# Swapping interface residues in a nanobody against a HIT domain protein

The target was a HIT domain-containing protein from an Acetobacteraceae bacterium, possibly just one domain of the full protein.

Target sequence: MVTPYDPNNIFAKIIKGAIPAKIIARNEYAIAFYNIQPQAKFHALVIPTGPYRNFSDFNVNASPKEHHAFWNLTQEVASLLEEHYLEETKDKNLAGFRLITNKGPASGQEVEHFHVHILGGEKLASLNTKA

Starting nanobody (VHH, 125 residues): QVQLQESGGGLVQAGGSLRLSCAASGRTDGIYWMGWFRKAPGKEREFVAAIRLRGGSTYYADSVKGRFAFSRDNAKNTVYLQMNSLKPEDTAVYYCVATSRGIFSINTESDYDYWGQGTQVTVSS

A model of the two together, with the target as the first chain:
Amino acid sequence: MVTPYDPNNIFAKIIKGAIPAKIIARNEYAIAFYNIQPQAKFHALVIPTGPYRNFSDFNVNASPKEHHAFWNLTQEVASLLEEHYLEETKDKNLAGFRLITNKGPASGQEVEHFHVHILGGEKLASLNTKA
Amino acid sequence: QVQLQESGGGLVQAGGSLRLSCAASGRTDGIYWMGWFRKAPGKEREFVAAIRLRGGSTYYADSVKGRFAFSRDNAKNTVYLQMNSLKPEDTAVYYCVATSRGIFSINTESDYDYWGQGTQVTVSS
């Protein structure tokens, strides 16, 4: 069952400026900001400005310009994280990052607006932790 | 350890232009970003624009996008904000800001380590 995109979700409100977010960077089709409840020393979200519910929706329905802008912004944020933590720690092994995107309840998706988490700044936990 | 000196403020009629300058001095080798905030009477300070000194990426508040533009002196310790099509609501004290943080929020004033003294911009109707 496919749920239609809800234009009143919290990420849509951030895009419209109706609620504040701590912005890292943005371009014409994407916005990056800090997660309000971080799960790592660095925890950012990258979202497209267009109304896509999840990775599948974005992958199938976003234009080439939207794809390019979204992944370029994701790369820009990841590069900022790498540069900073390499310089701060002098240890390339602590400058890595993990990208996560969730689709559907089994994966833990809570907001039905496509987003990629960027996590880093420390040794991250195992890829998957048994509940 | 870093001093920021603004200049270029003043009085201008609506529709006019001004160019703000910000010169950084002191220990500038670790400065990654420079930018501008402004404080209008009766309002909180708000983000105006930021530039990443490595690579030159620029970011603007929606209220100024398309009207304000960054440029830099080739000496690279001075940034300029060209302010065109000025409106009365642009009237404010404009503060140059800078940070040595590699990780920060461009629109969060507490993330900027260095602040200039401010320069008044007044746009008459």

The site spanned the target's loop and strand from Ala21 to Glu28, strand residues Tyr34 and Phe42, and a helical face from Glu76 to Tyr85, with Glu87 nearby. Numbering runs sequentially along each chain, not by an antibody scheme.

Nobody measured binding: every structure and effect here was computed. Each mutant was built on and compared with the reference, meaning the best design up to that point.

## 1. Y32H

The binder's Tyr32, in CDR1, hydrogen-bonded to the target's Glu87. With histidine there, predicted binding was essentially unchanged. His32 made no steady target contact, suggesting that the hydrogen bond had been worth little. The starting design remained the reference.

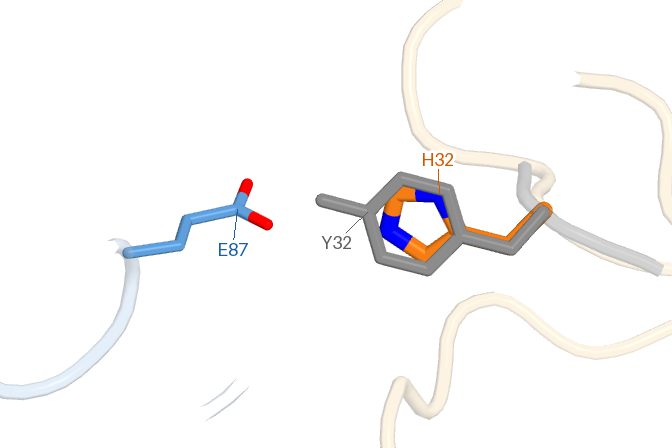
Y32H beside the target's Glu87, with the old side chain gray, the new one orange and target residues blue. Here and below, any dashes link polar atoms that lie close in one sampled model; the text follows the consensus of the predictions, so the two can differ.

## 2. Y32W and I106Q

This mutant changed Tyr32 along with CDR3's Ile106, which lay against the target's Ile23 and shared a backbone hydrogen bond with it. Predicted binding was greatly reduced, and the pair was dropped. The complex could not be modelled reliably. Glutamine may have been a poor partner for nonpolar Ile23, but neither swap was isolated.

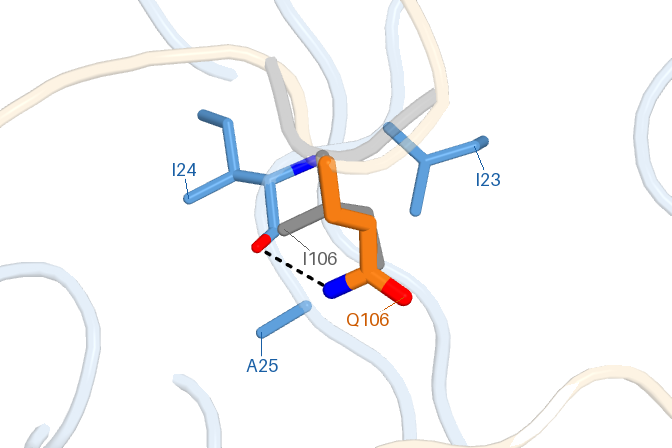
I106Q with the target's Ile23, Ile24 and Ala25.

## 3. Y59H and N107I

CDR2's Tyr59 rested on the target's Ala25 and hydrogen-bonded to Glu76. CDR3's Asn107 touched the target's Ile23 and hydrogen-bonded to the backbone of Ala21 and Ile23. Together, the swaps were predicted to impair binding severely and were discarded. No dependable placement emerged. Histidine is shorter than tyrosine and isoleucine's side chain cannot hydrogen-bond, so either could have been responsible.

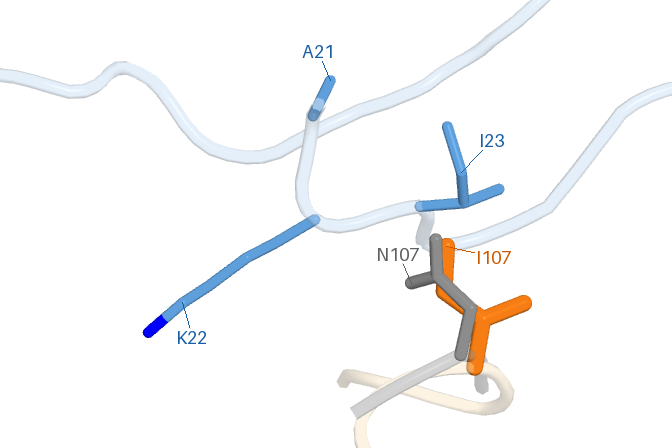
N107I overlaid on the reference pose, near the target's Ala21, Lys22 and Ile23.

## 4. F104N and N107S

The binder's Asn107 was changed again, now with CDR3's Phe104, whose backbone hydrogen-bonded to the target's Tyr34. Predicted binding fell sharply, so the reference stayed. The binding geometry was uncertain. Serine may have been too short to replace asparagine's bonds, though the polar residue at 104 could also have mattered.

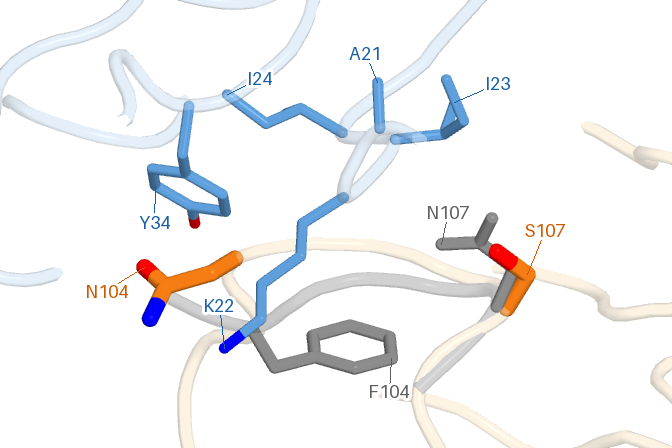
F104N and N107S overlaid on the reference pose, with the target's Ala21 to Ile24 and Tyr34.

## 5. I103L and N107D

CDR3's Ile103 nestled against the target's Tyr34, Phe42 and His84, while Asn107 held the backbone of Ala21 and Ile23. Swapping both was predicted to impair binding greatly, and neither change was kept. Again there was no trustworthy model. Aspartate cannot donate hydrogen bonds to backbone carbonyls as asparagine can, a possible explanation that this pair alone could not establish.

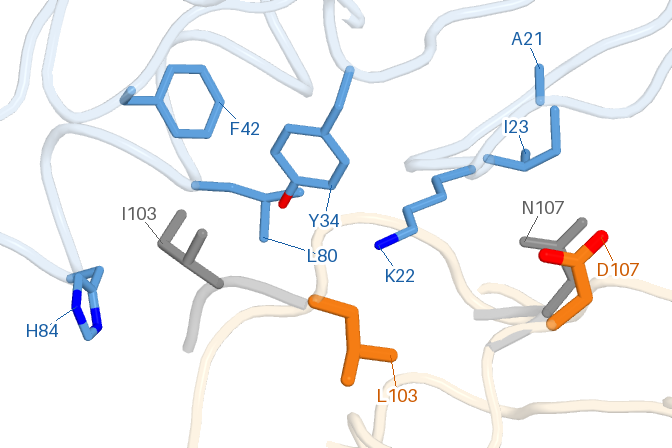
I103L and N107D overlaid on the reference pose, with target residues including Ala21, Ile23, Tyr34, Phe42 and His84.

## 6. R52L

Arg52, in CDR2, lay along the target's Leu80 and formed a salt bridge with Glu83. Leucine reduced predicted binding and was rejected. The mutant could not be placed with confidence. Leucine offers a nonpolar surface but no charge, so losing the salt bridge was a likely cause.

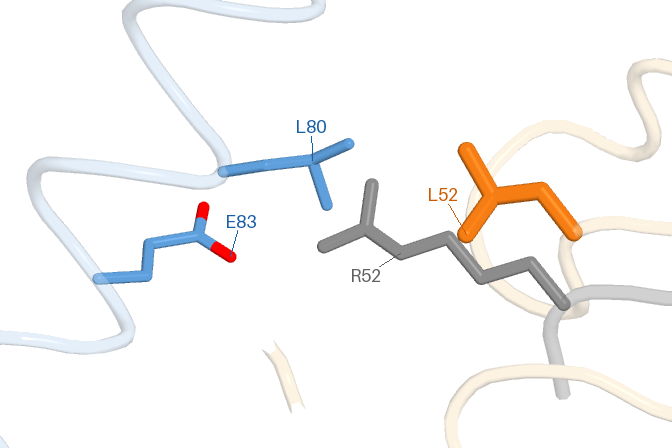
R52L with the target's Leu80 and Glu83.

## 7. Y32L

Leucine replaced the binder's Tyr32, the hydrogen-bond partner of the target's Glu87. Predicted binding stayed about level, and the reference stood. Like histidine, leucine found no lasting contact, further evidence that this bond was dispensable.

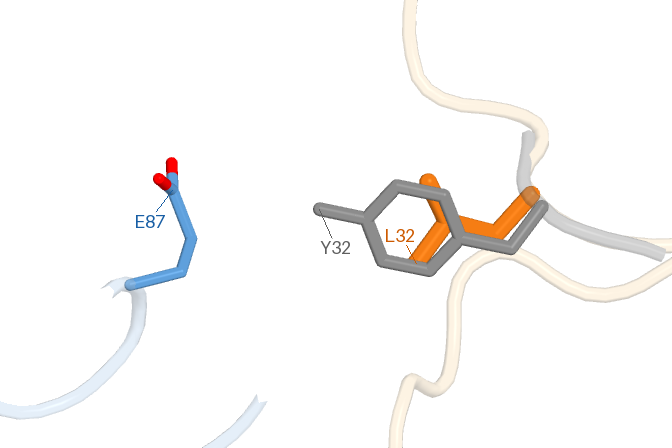
Y32L near the target's Glu87.

## 8. Y32W and F104I

The binder's Tyr32 bonded to the target's Glu87, and Phe104 to Tyr34 through its backbone. Changing both was predicted to improve binding, and this mutant became the reference. Trp32 leaned against the target's Glu83 and Glu87, while Ile104 kept the backbone bond. The broad indole may have added useful contact, or isoleucine may have suited the loop, but the credit could not be divided.

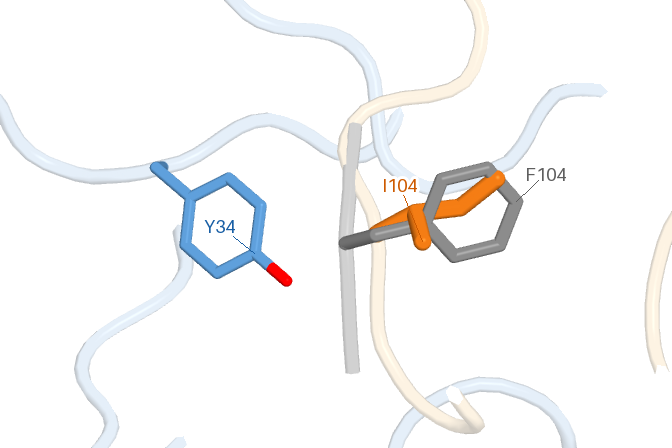
F104I beside the target's Tyr34.

## 9. I103L

In the new reference, the binder's Ile103 touched the target's Phe42 and His84. With leucine, predicted binding was improved, and the swap was carried forward alongside Y32W and F104I.

Leu103 kept those contacts and also reached the target's Leu80 and Tyr85. Leucine branches farther from the backbone than isoleucine, which probably let it fill this largely hydrophobic pocket better. That also pointed to N107D as the problem in mutant 5, although the background differed.

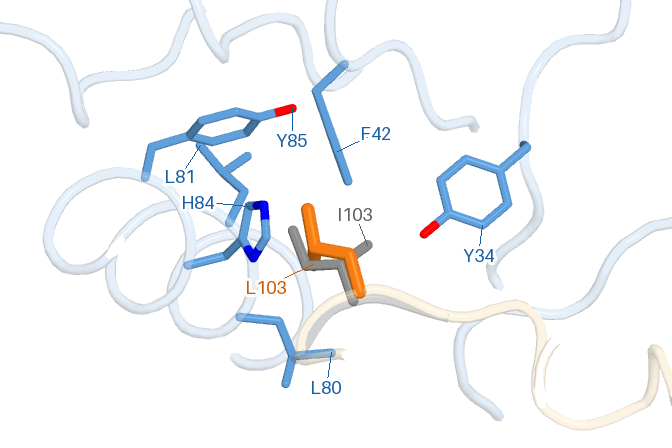
I103L among the target's Tyr34, Phe42, Leu80, Leu81, His84 and Tyr85.

## 10. R52N

Asparagine replaced the binder's Arg52, which contacted the target's Leu80 and paired with Glu83. Predicted binding was much reduced, so arginine stayed. Asn52 only grazed Leu80 and made no salt bridge. Taken with R52L, this suggested a need for both length and positive charge.

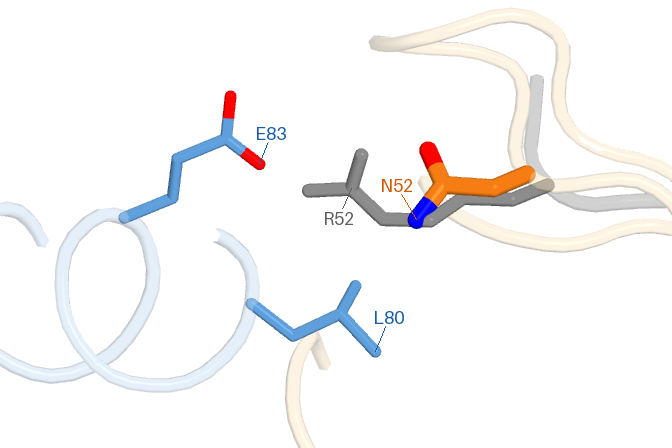
R52N with the target's Leu80 and Glu83.

## 11. Y59Q

The binder's Tyr59 now lay across the target's Ala25, Arg26 and Glu76, hydrogen-bonding to the last. Glutamine was predicted to impair binding heavily and was not kept. No convincing arrangement of the complex emerged. Glutamine can hydrogen-bond, but presumably lacked the ring's reach and flat surface.

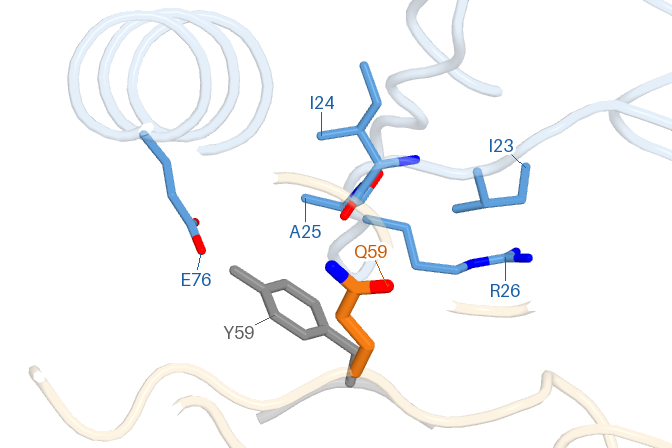
Y59Q overlaid on the reference pose, with the target's Ile23 to Arg26 and Glu76.

## 12. I104L

The binder's Ile104, whose backbone bonded to the target's Tyr34, became leucine. Predicted binding was reduced, and isoleucine was retained. Leu104 made the same bond, so the contacts did not explain the difference. Isoleucine's branching near the backbone may have helped shape the loop.

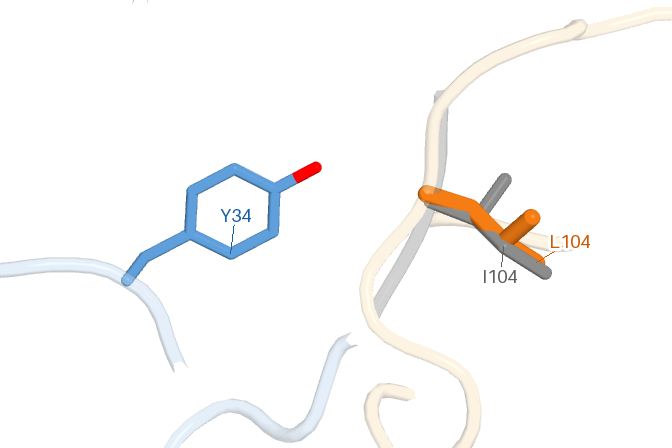
I104L beside the target's Tyr34.

## 13. L103H

The binder's Leu103 sat among the target's Phe42, Leu80, His84 and Tyr85. Histidine caused a large drop in predicted binding and was discarded.

His103 hydrogen-bonded to the target's Tyr34, His84 and Tyr85 and still touched Phe42, while the binder's Trp32 gained contact with His84. However, neither His103 nor the binder's Arg52 reached Leu80, and CDR2's Arg54 lost its salt bridge to Glu83. The new hydrogen bonds apparently could not repay a disturbed fit against the helix.

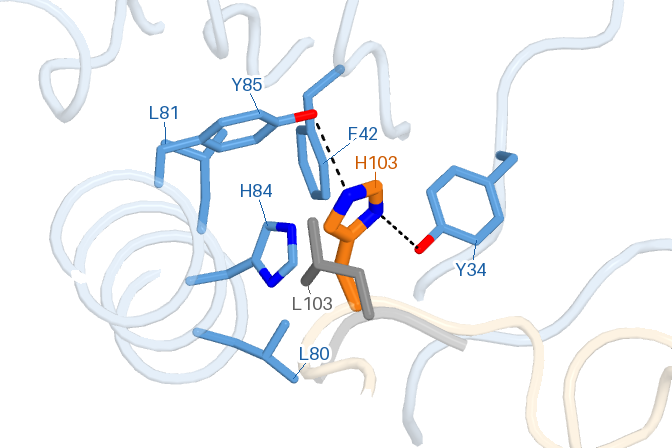
L103H among the target's Tyr34, Phe42, Leu80, Leu81, His84 and Tyr85.

## 14. S105G

CDR3's Ser105 touched the target's Lys22 and Tyr34 and hydrogen-bonded to the Ile23 backbone. Glycine left predicted binding roughly unchanged, so the reference kept serine. Gly105 only brushed those residues, but the binder's Asp111 gained a salt bridge with Lys22, which may have offset the loss.

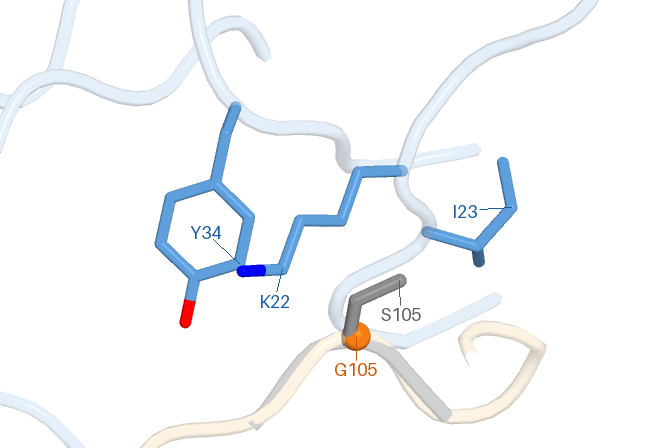
S105G with the target's Lys22, Ile23 and Tyr34.

## 15. L103Q

Glutamine replaced the binder's Leu103 in the pocket of the target's Phe42, Leu80, His84 and Tyr85. The swap was predicted to impair binding greatly and was dropped. Gln103 touched Tyr34, Phe42 and His84 but missed Leu80 and Tyr85, and the binder's Arg54 again lost Glu83. A polar side chain seemed ill suited to this pocket.

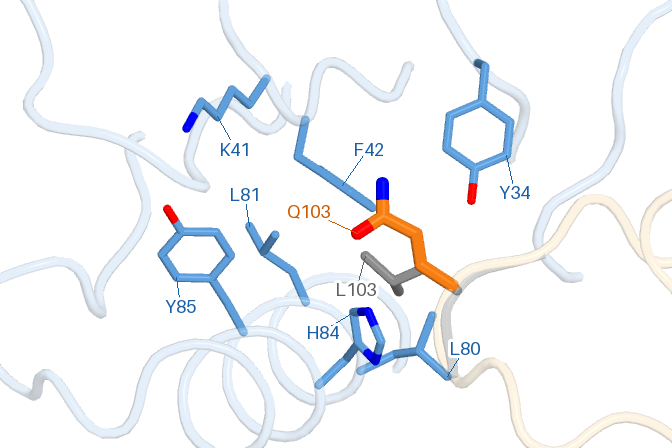
L103Q with target residues including Tyr34, Phe42, Leu80, His84 and Tyr85.

## 16. I104F and T108I

The binder's Ile104, backbone-bonded to the target's Tyr34, reverted to phenylalanine, and CDR3's Thr108, which just skimmed Lys22, became isoleucine. Predicted binding was far weaker, and both swaps were rejected.

Phe104 kept the backbone bond and Ile108 settled against Lys22. Elsewhere, the binder's Ser57 lost its hydrogen bond to Glu76, and Ser105 lost its hold on Ile23 and Tyr34. The interface may have shifted, though which swap did it was unclear.

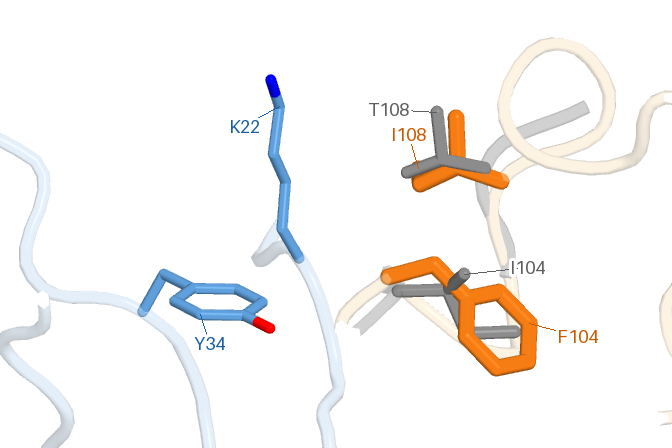
I104F and T108I with the target's Lys22 and Tyr34.

## 17. L103F

The binder's Leu103, in contact with the target's Phe42, Leu80, His84 and Tyr85, became phenylalanine. Predicted binding dropped steeply, so leucine stayed. No reliable complex was obtained. The ring was probably too bulky or rigid, implying that the pocket selected for shape as well as hydrophobicity.

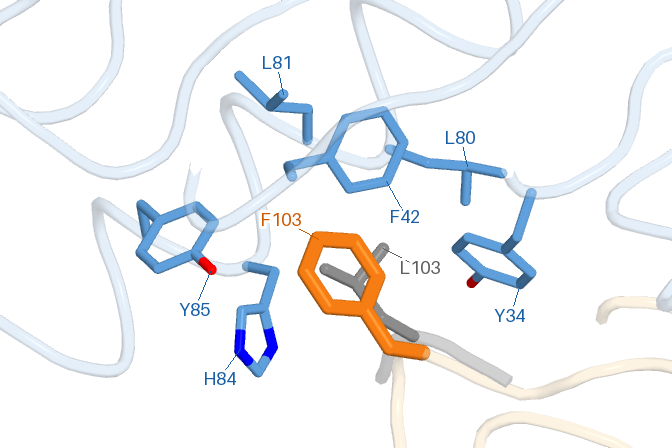
L103F among the target's Tyr34, Phe42, Leu80, Leu81, His84 and Tyr85.

## 18. Y59L

Leucine replaced the binder's Tyr59, which covered the target's Ala25 and Arg26 and bonded to Glu76. This was predicted to impair binding strongly, and tyrosine was kept. Leu59 touched only Arg26. Since glutamine had also fared poorly, the position likely needed tyrosine's ring and hydroxyl together.

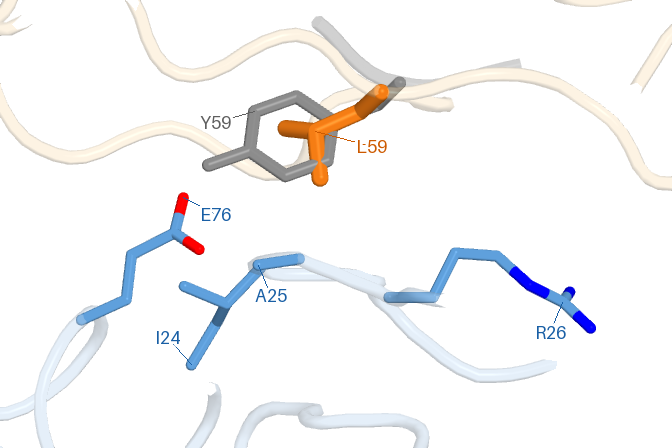
Y59L with the target's Ile24, Ala25, Arg26 and Glu76.

## The best design and what the target wants

Mutant 9, carrying Y32W, I103L and F104I, was the best overall. Its predicted binding was much improved over the start, although confidence in the modelled interface was only moderate.

Final sequence: QVQLQESGGGLVQAGGSLRLSCAASGRTDGIWWMGWFRKAPGKEREFVAAIRLRGGSTYYADSVKGRFAFSRDNAKNTVYLQMNSLKPEDTAVYYCVATSRGLISINTESDYDYWGQGTQVTVSS

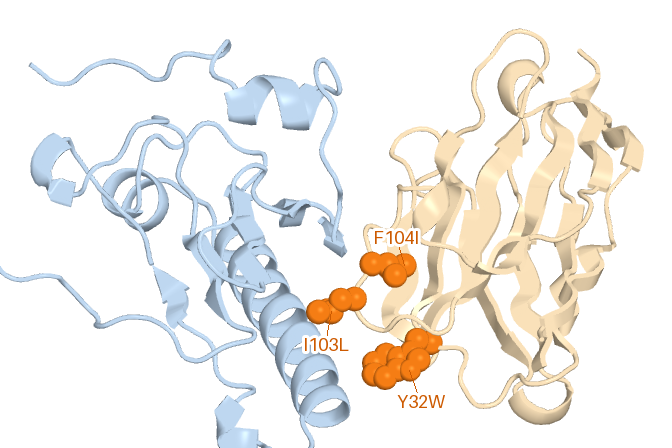
The final complex, with the target pale blue, the binder pale orange and side chains differing from the start as orange spheres.

The predictions favored a medium-sized aliphatic side chain at binder position 103, ideally leucine, for the pocket formed by the target's Phe42, Leu80, His84 and Tyr85. In CDR2, they favored Arg52 for Leu80 and Glu83, and Tyr59 for Ala25, Arg26 and Glu76. The binder's Arg54, Ser57 and framework Asp62 added polar links to the target's Glu83, Glu76 and Arg26 respectively, but were never varied.

Along CDR3, isoleucine was preferred to leucine at 104. Ile106 and Asn107 gripped the target's backbone around Ile23 and looked worth preserving, though they were changed only in pairs with other positions. Positions 32 and 105 were more forgiving, and Trp32 was never tested alone.

The swaps to avoid, by these predictions, were polar or aromatic residues at 103, short uncharged residues at 52, and loss of the tyrosine at 59, all of which appeared to loosen the fit against the target's helical face.